The target was a bacterial DNA-binding transcriptional regulator of the MarR family.

Target sequence: MSKNACMQTIVQIRKLSRFLDKYSKHLDKQYHVTLPQMLCLYEITSRSSMNLTELTKSVNLNNSALTGIVDRLESKGFVKRVKKDADRRTIYLEATEEGISYTAQLMRQMEDDCFFDKDKLSPADLQNILNTLDIIINSLDPDIKKIELE

Starting minibinder: SARDAFFELMALALDDDVDDAYIRARAEELLREFPGEEDREVVERGLRNALIIARARRRRRRRRRRR

Predicted complex (target, then binder):
């Protein structure tokens, strides 16, 4: 095992994180949606009903950041806040008809405009990458995972 | 996964050469692949959304032809 395995892993992950920030700016410029907005639409559209707390867990963002994203999606007419008869205190999130159509178009475009060069990655390479990412995510220190981000 | 199937069905609706019967047939195949009750609900919701998209697109094409 490399003596510097921890630091080397941190360096590589940071390179990817910085690239995703650039990818998010690219999406914003081309499609007027940031990556966090796209992830929220993906989760809200693919589930039957979802409250803000569930969305926070699904996209791993704090409530403050998500409230702002949801406000913008609602103002664009893609998402609506709904109170259910059985649980009037909880606000649920649902995609509108326009939001459903918009999300379908985004997912199609994302397959054509993904952040990595598909000519350089085989389907087997992609599966290996996903498996490795699962190992990393499942190996994260639970005490550090509990820290809230601002 | 059932979520992958959900978005596959929605993507079919974006193809103007694909009719509702094809989308329904594909959904039937996917329901056999994902027999769990929770997974079936996800696939069925994908079918409903796909048909909504397909019908909205046909309405827009009819309006453009009448211009």
């Amino acid at each position: 095992m490399s003596k510097n395995a921890c630091m080397q892993t941190i360096v590589q992950i940071r390179k990817l994180s910085r690239f995703l920030d650039k990818y998010s700016k690219h999406l914003d410029k081309q499609y007027h949606v940031t990556l966090p907005q796209m992830l929220c639409l993906y989760e809200i559209t693919s589930r039957s009903s979802m409250n803000l707390t569930e969305l926070t867990k699904s996209v791993n963002l704090n409530n403050s950041a998500l409230t702002g994203i949801v406000d913008r999606l609602e103002s664009k007419g893609f998402v609506k806040r709904v109170k259910k008869d059985a649980d009037r205190r909880t606000i649920y999130l649902e995609a509108t008809e326009e939001g459903i159509s918009y999300t379908a178009q985004l997912m199609r475009q994302m397959e054509d405009d993904c952040f990595f060069d598909k000519d350089k990655l085989s389907p087997a390479d992609l599966q290996n990458i996903l498996n490795t990412l699962d190992i990393i995510i499942n190996s994260l220190d639970p005490d550090i995972k509990k820290i809230e981000l601002e | 996964s059932a979520r992958d199937a959900f978005f596959e069905l929605m993507a079919l609706a974006l193809d103007d050469d694909v009719d509702d019967a094809y989308i329904r047939a594909r959904a039937e195949e996917l329901l056999r692949e994902f027999p769990g009750e929770e997974d079936r609900e996800v696939v069925e919701r994908g079918l409903r959304n796909a048909l909504i998209i397909a019908r909205a697109r046909r309405r827009r094409r009819r309006r453009r032809r009448r211009r």

Every structure and outcome here was computed, and none was confirmed by experiment.

## Candidate 1: E37P

In the prediction, E37P left the binder no more or less sticky toward the target. Binder Glu37, in helix 3, made no lasting contact with the target, and neither did proline, which probably explains the indifference. The starting design remained the parent.

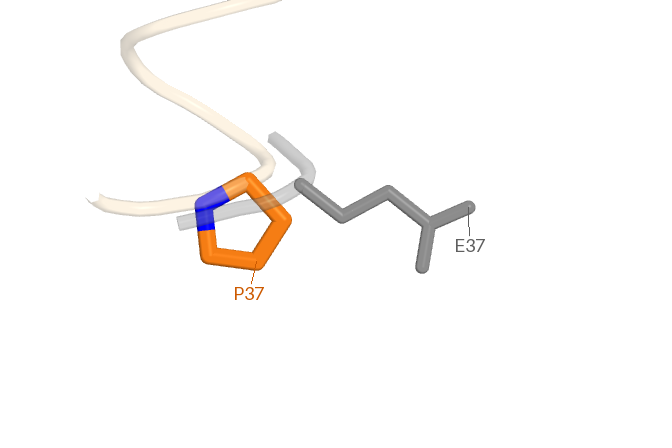
Close-up of E37P, with the old side chain in gray and the new one in orange; target residues, blue in these views, are too distant to appear. Throughout, dashed lines are the polar contacts of just the one model drawn; only those that persist from model to model count as bonds in the text.

## Candidate 2: R3I/R45E

R3I/R45E pushed predicted binding downward and was dropped. In the parent, binder Arg3 on helix 1 lay against target Tyr42, formed a salt bridge with Glu43 and hydrogen-bonded to Ser46, despite the like charge of Arg47 nearby. Binder Arg45 on helix 3 hydrogen-bonded to the backbone of target Ser46 and touched Arg47 and Ser48. The candidate could not be placed reliably on the target. Isoleucine cannot make Arg3's polar bonds and glutamate reverses Arg45's charge, so either might have been responsible.

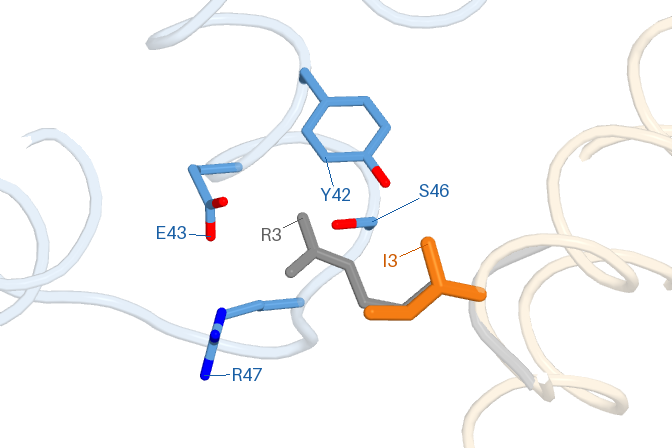
R3I, overlaid on the parent's pose, with target Tyr42, Glu43, Ser46 and Arg47.

## Candidate 3: E41Q/N49L

E41Q/N49L weakened modeled binding, so the parent stayed. On binder helix 3, Glu41 had only grazed target Ser48, while Asn49 had rested against target Ile100. Leucine might seem a natural partner for isoleucine, but no dependable complex emerged. Asn49 was the more engaged residue, which made its loss the likelier cause, though this pair could not establish that.

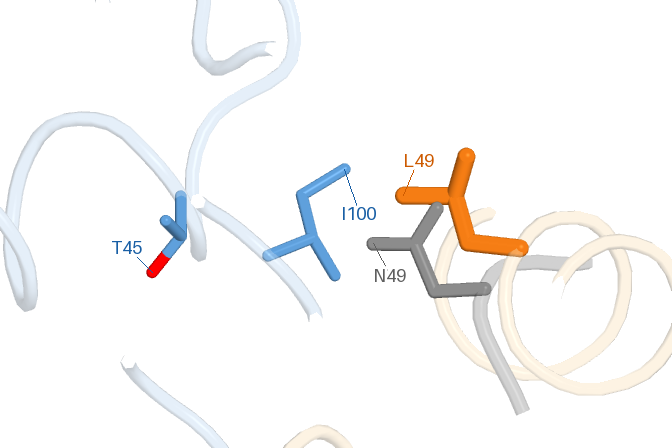
N49L with target Thr45 and Ile100.

## Candidate 4: R3Y/L14I/I53V

R3Y/L14I/I53V appeared to impair binding in the model and was not kept. Binder Leu14 on helix 1 had fitted against target Ala104, Gln105 and Arg108, and binder Ile53 on helix 3 against target Ile100 and Ser101. Both were reshaped, while tyrosine removed the charge that binder Arg3 offered target Glu43. The resulting pose was too uncertain to divide the blame.

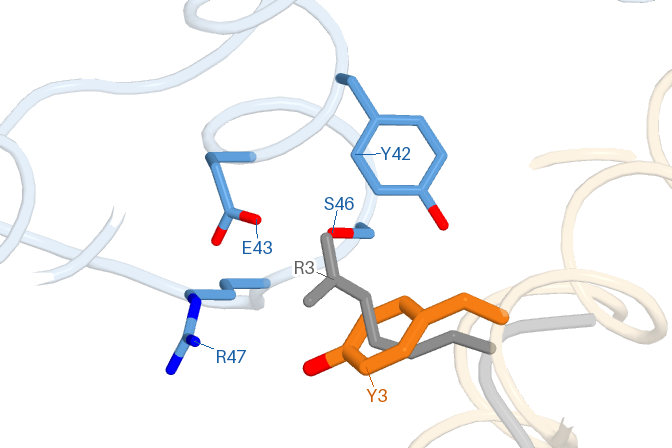
R3Y with target Tyr42, Glu43, Ser46 and Arg47.

## Candidate 5: I52L

With I52L, the complex was expected to form about as readily as before. Leucine on binder helix 3 leaned on target Glu97 just as isoleucine had, suggesting that either branching pattern served. Binder Arg57 also came near the like-charged target Arg108, at no evident cost. The parent was retained.

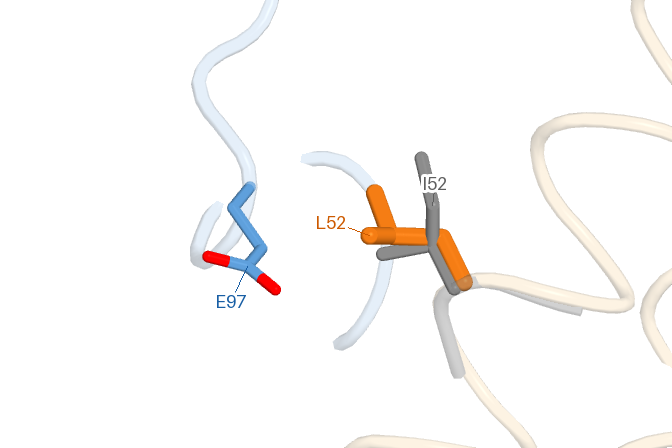
I52L with target Glu97.

## Candidate 6: N49D

N49D rendered the binder less sticky in the prediction and was set aside. Binder Asn49 had sat against target Ile100, whereas the aspartate version found no reliable placement. The two side chains are nearly the same shape, but aspartate is charged and lacks the amide's hydrogen-bond donor. Since the leucine-containing candidate had also lost ground, this spot plausibly preferred a neutral, polar group.

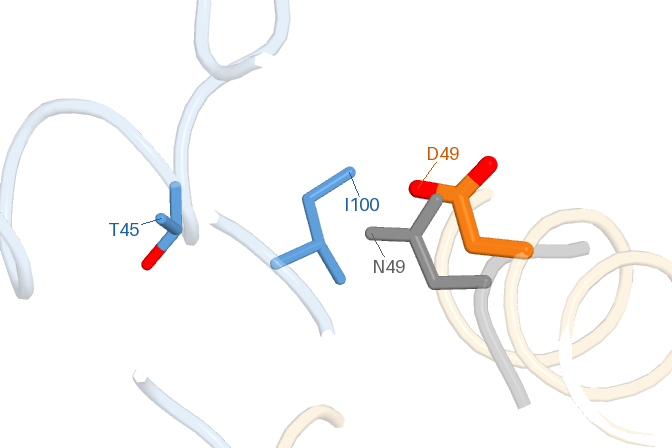
N49D with target Thr45 and Ile100.

## Candidate 7: E41A

E41A moved predicted binding essentially nowhere, and the parent stood. Alanine gave up binder Glu41's faint brush with target Ser48, which apparently mattered little. That strengthened the suspicion that N49L had been the costly half of candidate 3.

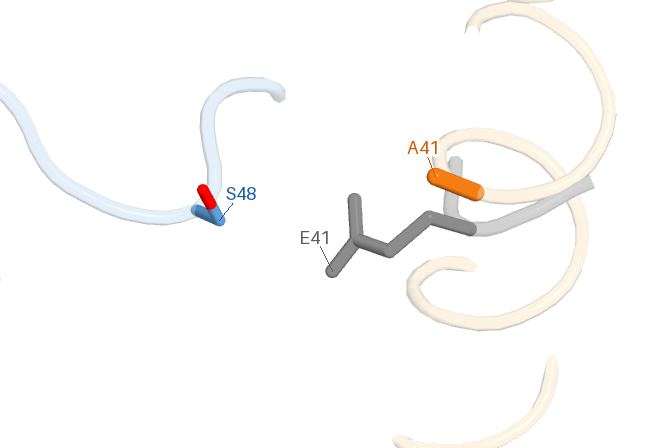
E41A with target Ser48.

## Candidate 8: L14V/E41M/R45D

L14V/E41M/R45D lowered computed binding and was discarded. With no trustworthy pose, only the old contacts offered clues. Valine may have been too short to replace binder Leu14 against target Ala104, Gln105 and Arg108, and aspartate lacked binder Arg45's reach along target Ser46 to Ser48. Binder position 41, already shown to tolerate alanine, seemed a weaker suspect.

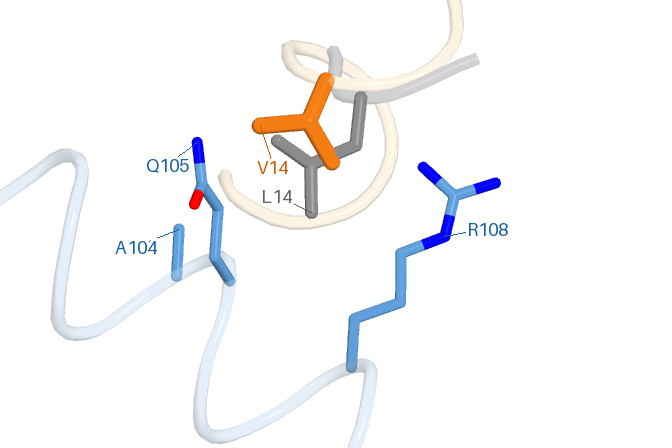
L14V with target Ala104, Gln105 and Arg108.

## Candidate 9: F6H/F7M/L14E

When F6H/F7M/L14E was modeled, it appeared to impair binding, and it went no further. On binder helix 1, Phe6 had covered target Thr45 and Ser46, and Phe7 had nestled against target Tyr42, Ser46, Thr103 and Met107. Together with the charge replacing binder Leu14, the mutations made this hydrophobic face more polar, which may be why no convincing complex was found.

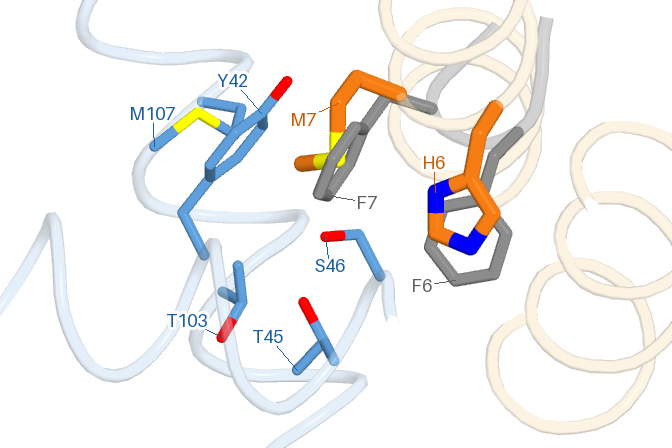
F7M and F6H with target Tyr42, Thr45, Ser46, Thr103 and Met107.

## Candidate 10: F6L/F7L/M10V

After F6L/F7L/M10V, the complex was predicted to form less readily, leaving the parent in place. The binder's helix 1 face stayed hydrophobic but lost both aromatic rings, along with the long Met10 side chain that had reached target Ile100 and Ala104. The pose again became uncertain. Collectively the smaller residues may have underfilled the interface, although no single mutation could be faulted.

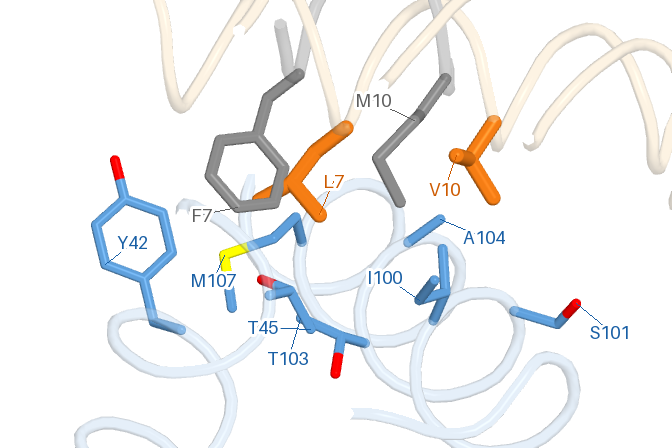
F7L and M10V with target Tyr42, Thr45, Ile100, Ser101, Thr103, Ala104 and Met107.

## Candidate 11: M10W/E41L

M10W/E41L made the modeled binder about as sticky as the parent and was not carried forward. Binder Trp10 kept target Ala104 and exchanged Ile100 for Thr103, while binder Leu41 made no stable contact. Binder Ile52 and Ile53 picked up target Ile100 and Ala104, respectively. Meanwhile, binder Arg3, Phe6 and Phe7 lost their respective packing with target Tyr42, Thr45 and Met107. The extra bulk seemed to redistribute contacts without a net benefit.

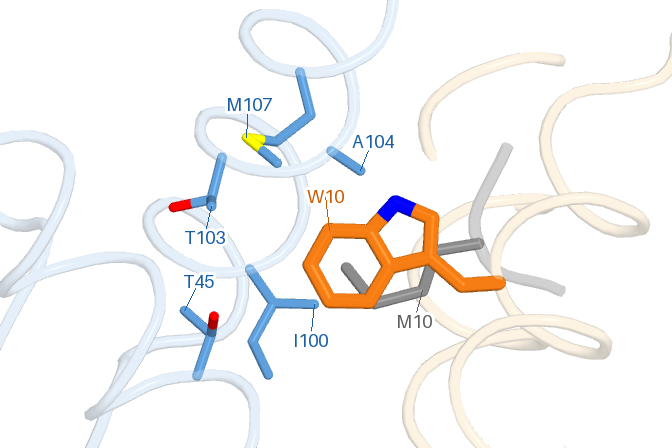
M10W with target Thr45, Ile100, Thr103, Ala104 and Met107.

## Candidate 12: A11I

A11I pushed predicted binding sharply upward, and this candidate became the parent. Binder Ala11 on helix 1 had made no sustained contact, but isoleucine reached target Met107 and Arg108. Methionine and the aliphatic stem of arginine both offer surface for hydrophobic packing. The larger side chain probably filled an empty space between binder Phe7 and Leu14, extending the existing patch.

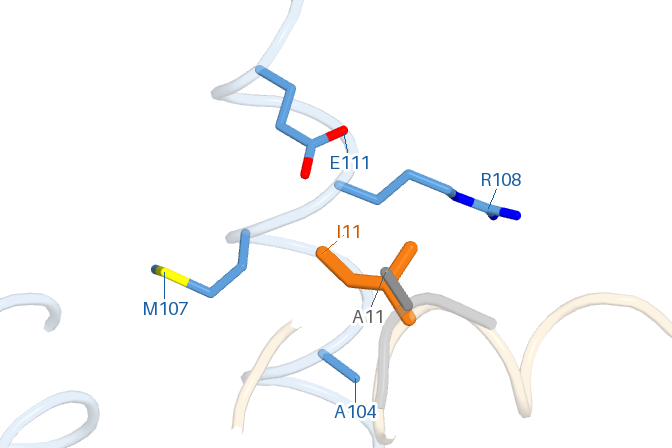
A11I with target Ala104, Met107, Arg108 and Glu111.

## Candidate 13: L14A

L14A weakened computed binding relative to the new parent and was rejected. Binder Ala14 still touched target Ala104 but no longer reached Gln105 or Arg108. Binder Asp15 gained a salt bridge with target Arg108, binder Ile53 shifted from target Ser101 to Ala104, and binder Met10 lost contact with target Thr45. The new charge pair apparently could not repay the missing leucine packing, consistent with the setbacks in earlier candidates that replaced Leu14.

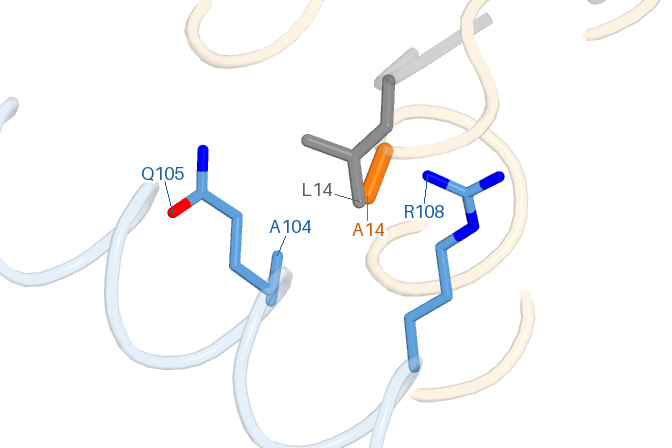
L14A with target Ala104, Gln105 and Arg108.

## Candidate 14: A56I/R66G

A56I/R66G appeared to enhance binding in the model, and both mutations passed into the parent. On binder helix 3, Ala56 had scarcely reached target Glu97, whereas isoleucine settled against it. Binder Arg60 gained a salt bridge with target Glu98, binder Arg59 lost one with Glu97, and binder Arg3 added packing against target Ser46. Binder position 66, in the terminal loop, had no persistent contact either way. A56I was therefore the likelier contributor, though it was not tested alone.

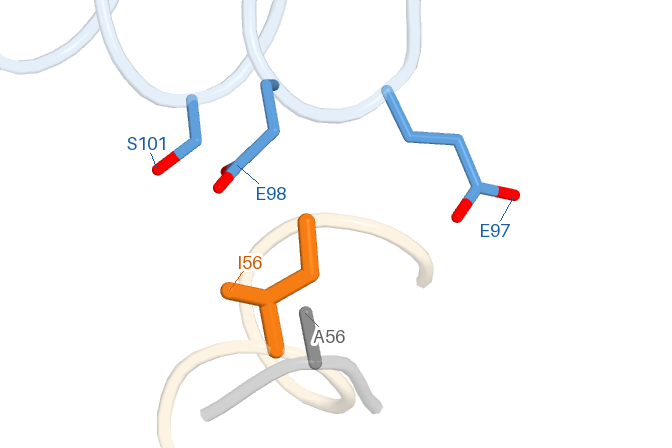
A56I with target Glu97, Glu98 and Ser101.

## Candidate 15: F6L/E44R/I53V

With F6L/E44R/I53V, the complex was expected to form more readily, and all three mutations joined the parent. Binder Leu6 kept target Ser46 but released Thr45, binder Val53 kept target Ile100 and traded Ser101 for Ala104, and binder position 44 stayed off the interface. Binder Asn49 gained a hydrogen bond to the backbone of target Thr45, and binder Ile56 reached target Ser101. Binder Arg45 exchanged its backbone hydrogen bond to target Ser46 for packing.

The smaller side chains may have let the helices seat better, but credit belonged to the set. F6L and I53V had each appeared in a losing combination, so their value presumably depended on the accompanying residues.

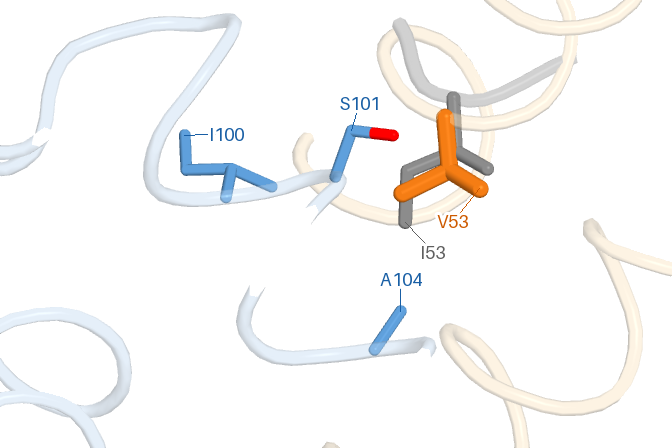
I53V with target Ile100, Ser101 and Ala104.

## Candidate 16: R3Q/R45S/I56S

R3Q/R45S/I56S left the binder far less sticky in the prediction and was abandoned. Binder Gln3 preserved the packing on target Tyr42 and the hydrogen bond to Ser46, but not the Glu43 salt bridge. Binder Ser45 lost hold of target Ser46, Arg47 and Ser48, and binder Ser56 lost target Glu97 and only skimmed Ser101. Binder Phe7 moved from target Ser46 toward Thr103, and binder Arg59 regained its bridge to target Glu97. Those adjustments apparently could not offset shortening side chains at both ends of the interface.

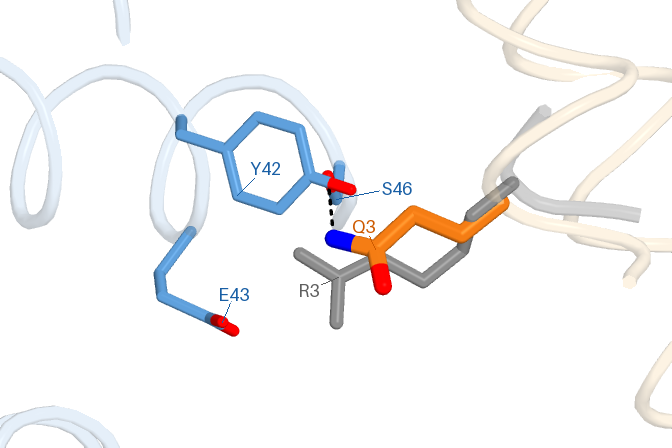
R3Q with target Tyr42, Glu43 and Ser46.

## The resulting design

Candidate 15 was the best overall, carrying F6L/A11I/E44R/I53V/A56I/R66G. Its interface was confidently modeled, and its predicted binding was far better than that of the starting design.

Final sequence: SARDALFELMILALDDDVDDAYIRARAEELLREFPGEEDREVVRRGLRNALIVARIRRRRRRRRRGR

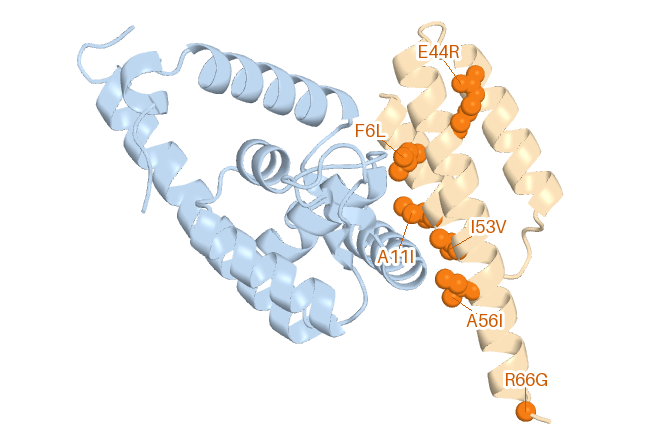
The whole final complex, with the target in pale blue, the binder in pale orange and the side chains that differ from the start as orange spheres.

## What the target wanted

The predictions favored a hydrophobic stripe on binder helix 1, with Phe7 against target Tyr42, Ser46 and Met107, and with Met10, Ile11 and Leu14 covering the target helix from Ile100 to Arg108. Ile11 gave the clearest individual gain, and Leu14 appeared to need its length. On binder helix 3, they favored aliphatic residues at positions 52, 53 and 56, facing target Glu97, Ile100, Ser101 and Ala104.

Among the binder's polar residues, the preferred arrangement had Arg3 paired with target Glu43, a long Arg45 along target Ser46 to Ser48, and neutral Asn49 donating to the backbone of target Thr45. Binder Arg55 and Arg60 met target Glu97 and Glu98, although neither arginine was mutated.

The predictions argued against alanine at binder position 14, aspartate at 49, and shrinking positions 6, 7 and 10 all together. Every candidate that replaced Arg3 or Arg45 also fared worse, though always with other mutations present. Changes at binder positions 37 and 41 offered no benefit, and the clearest predicted reward came from extending a small side chain onto uncovered hydrophobic surface of the target.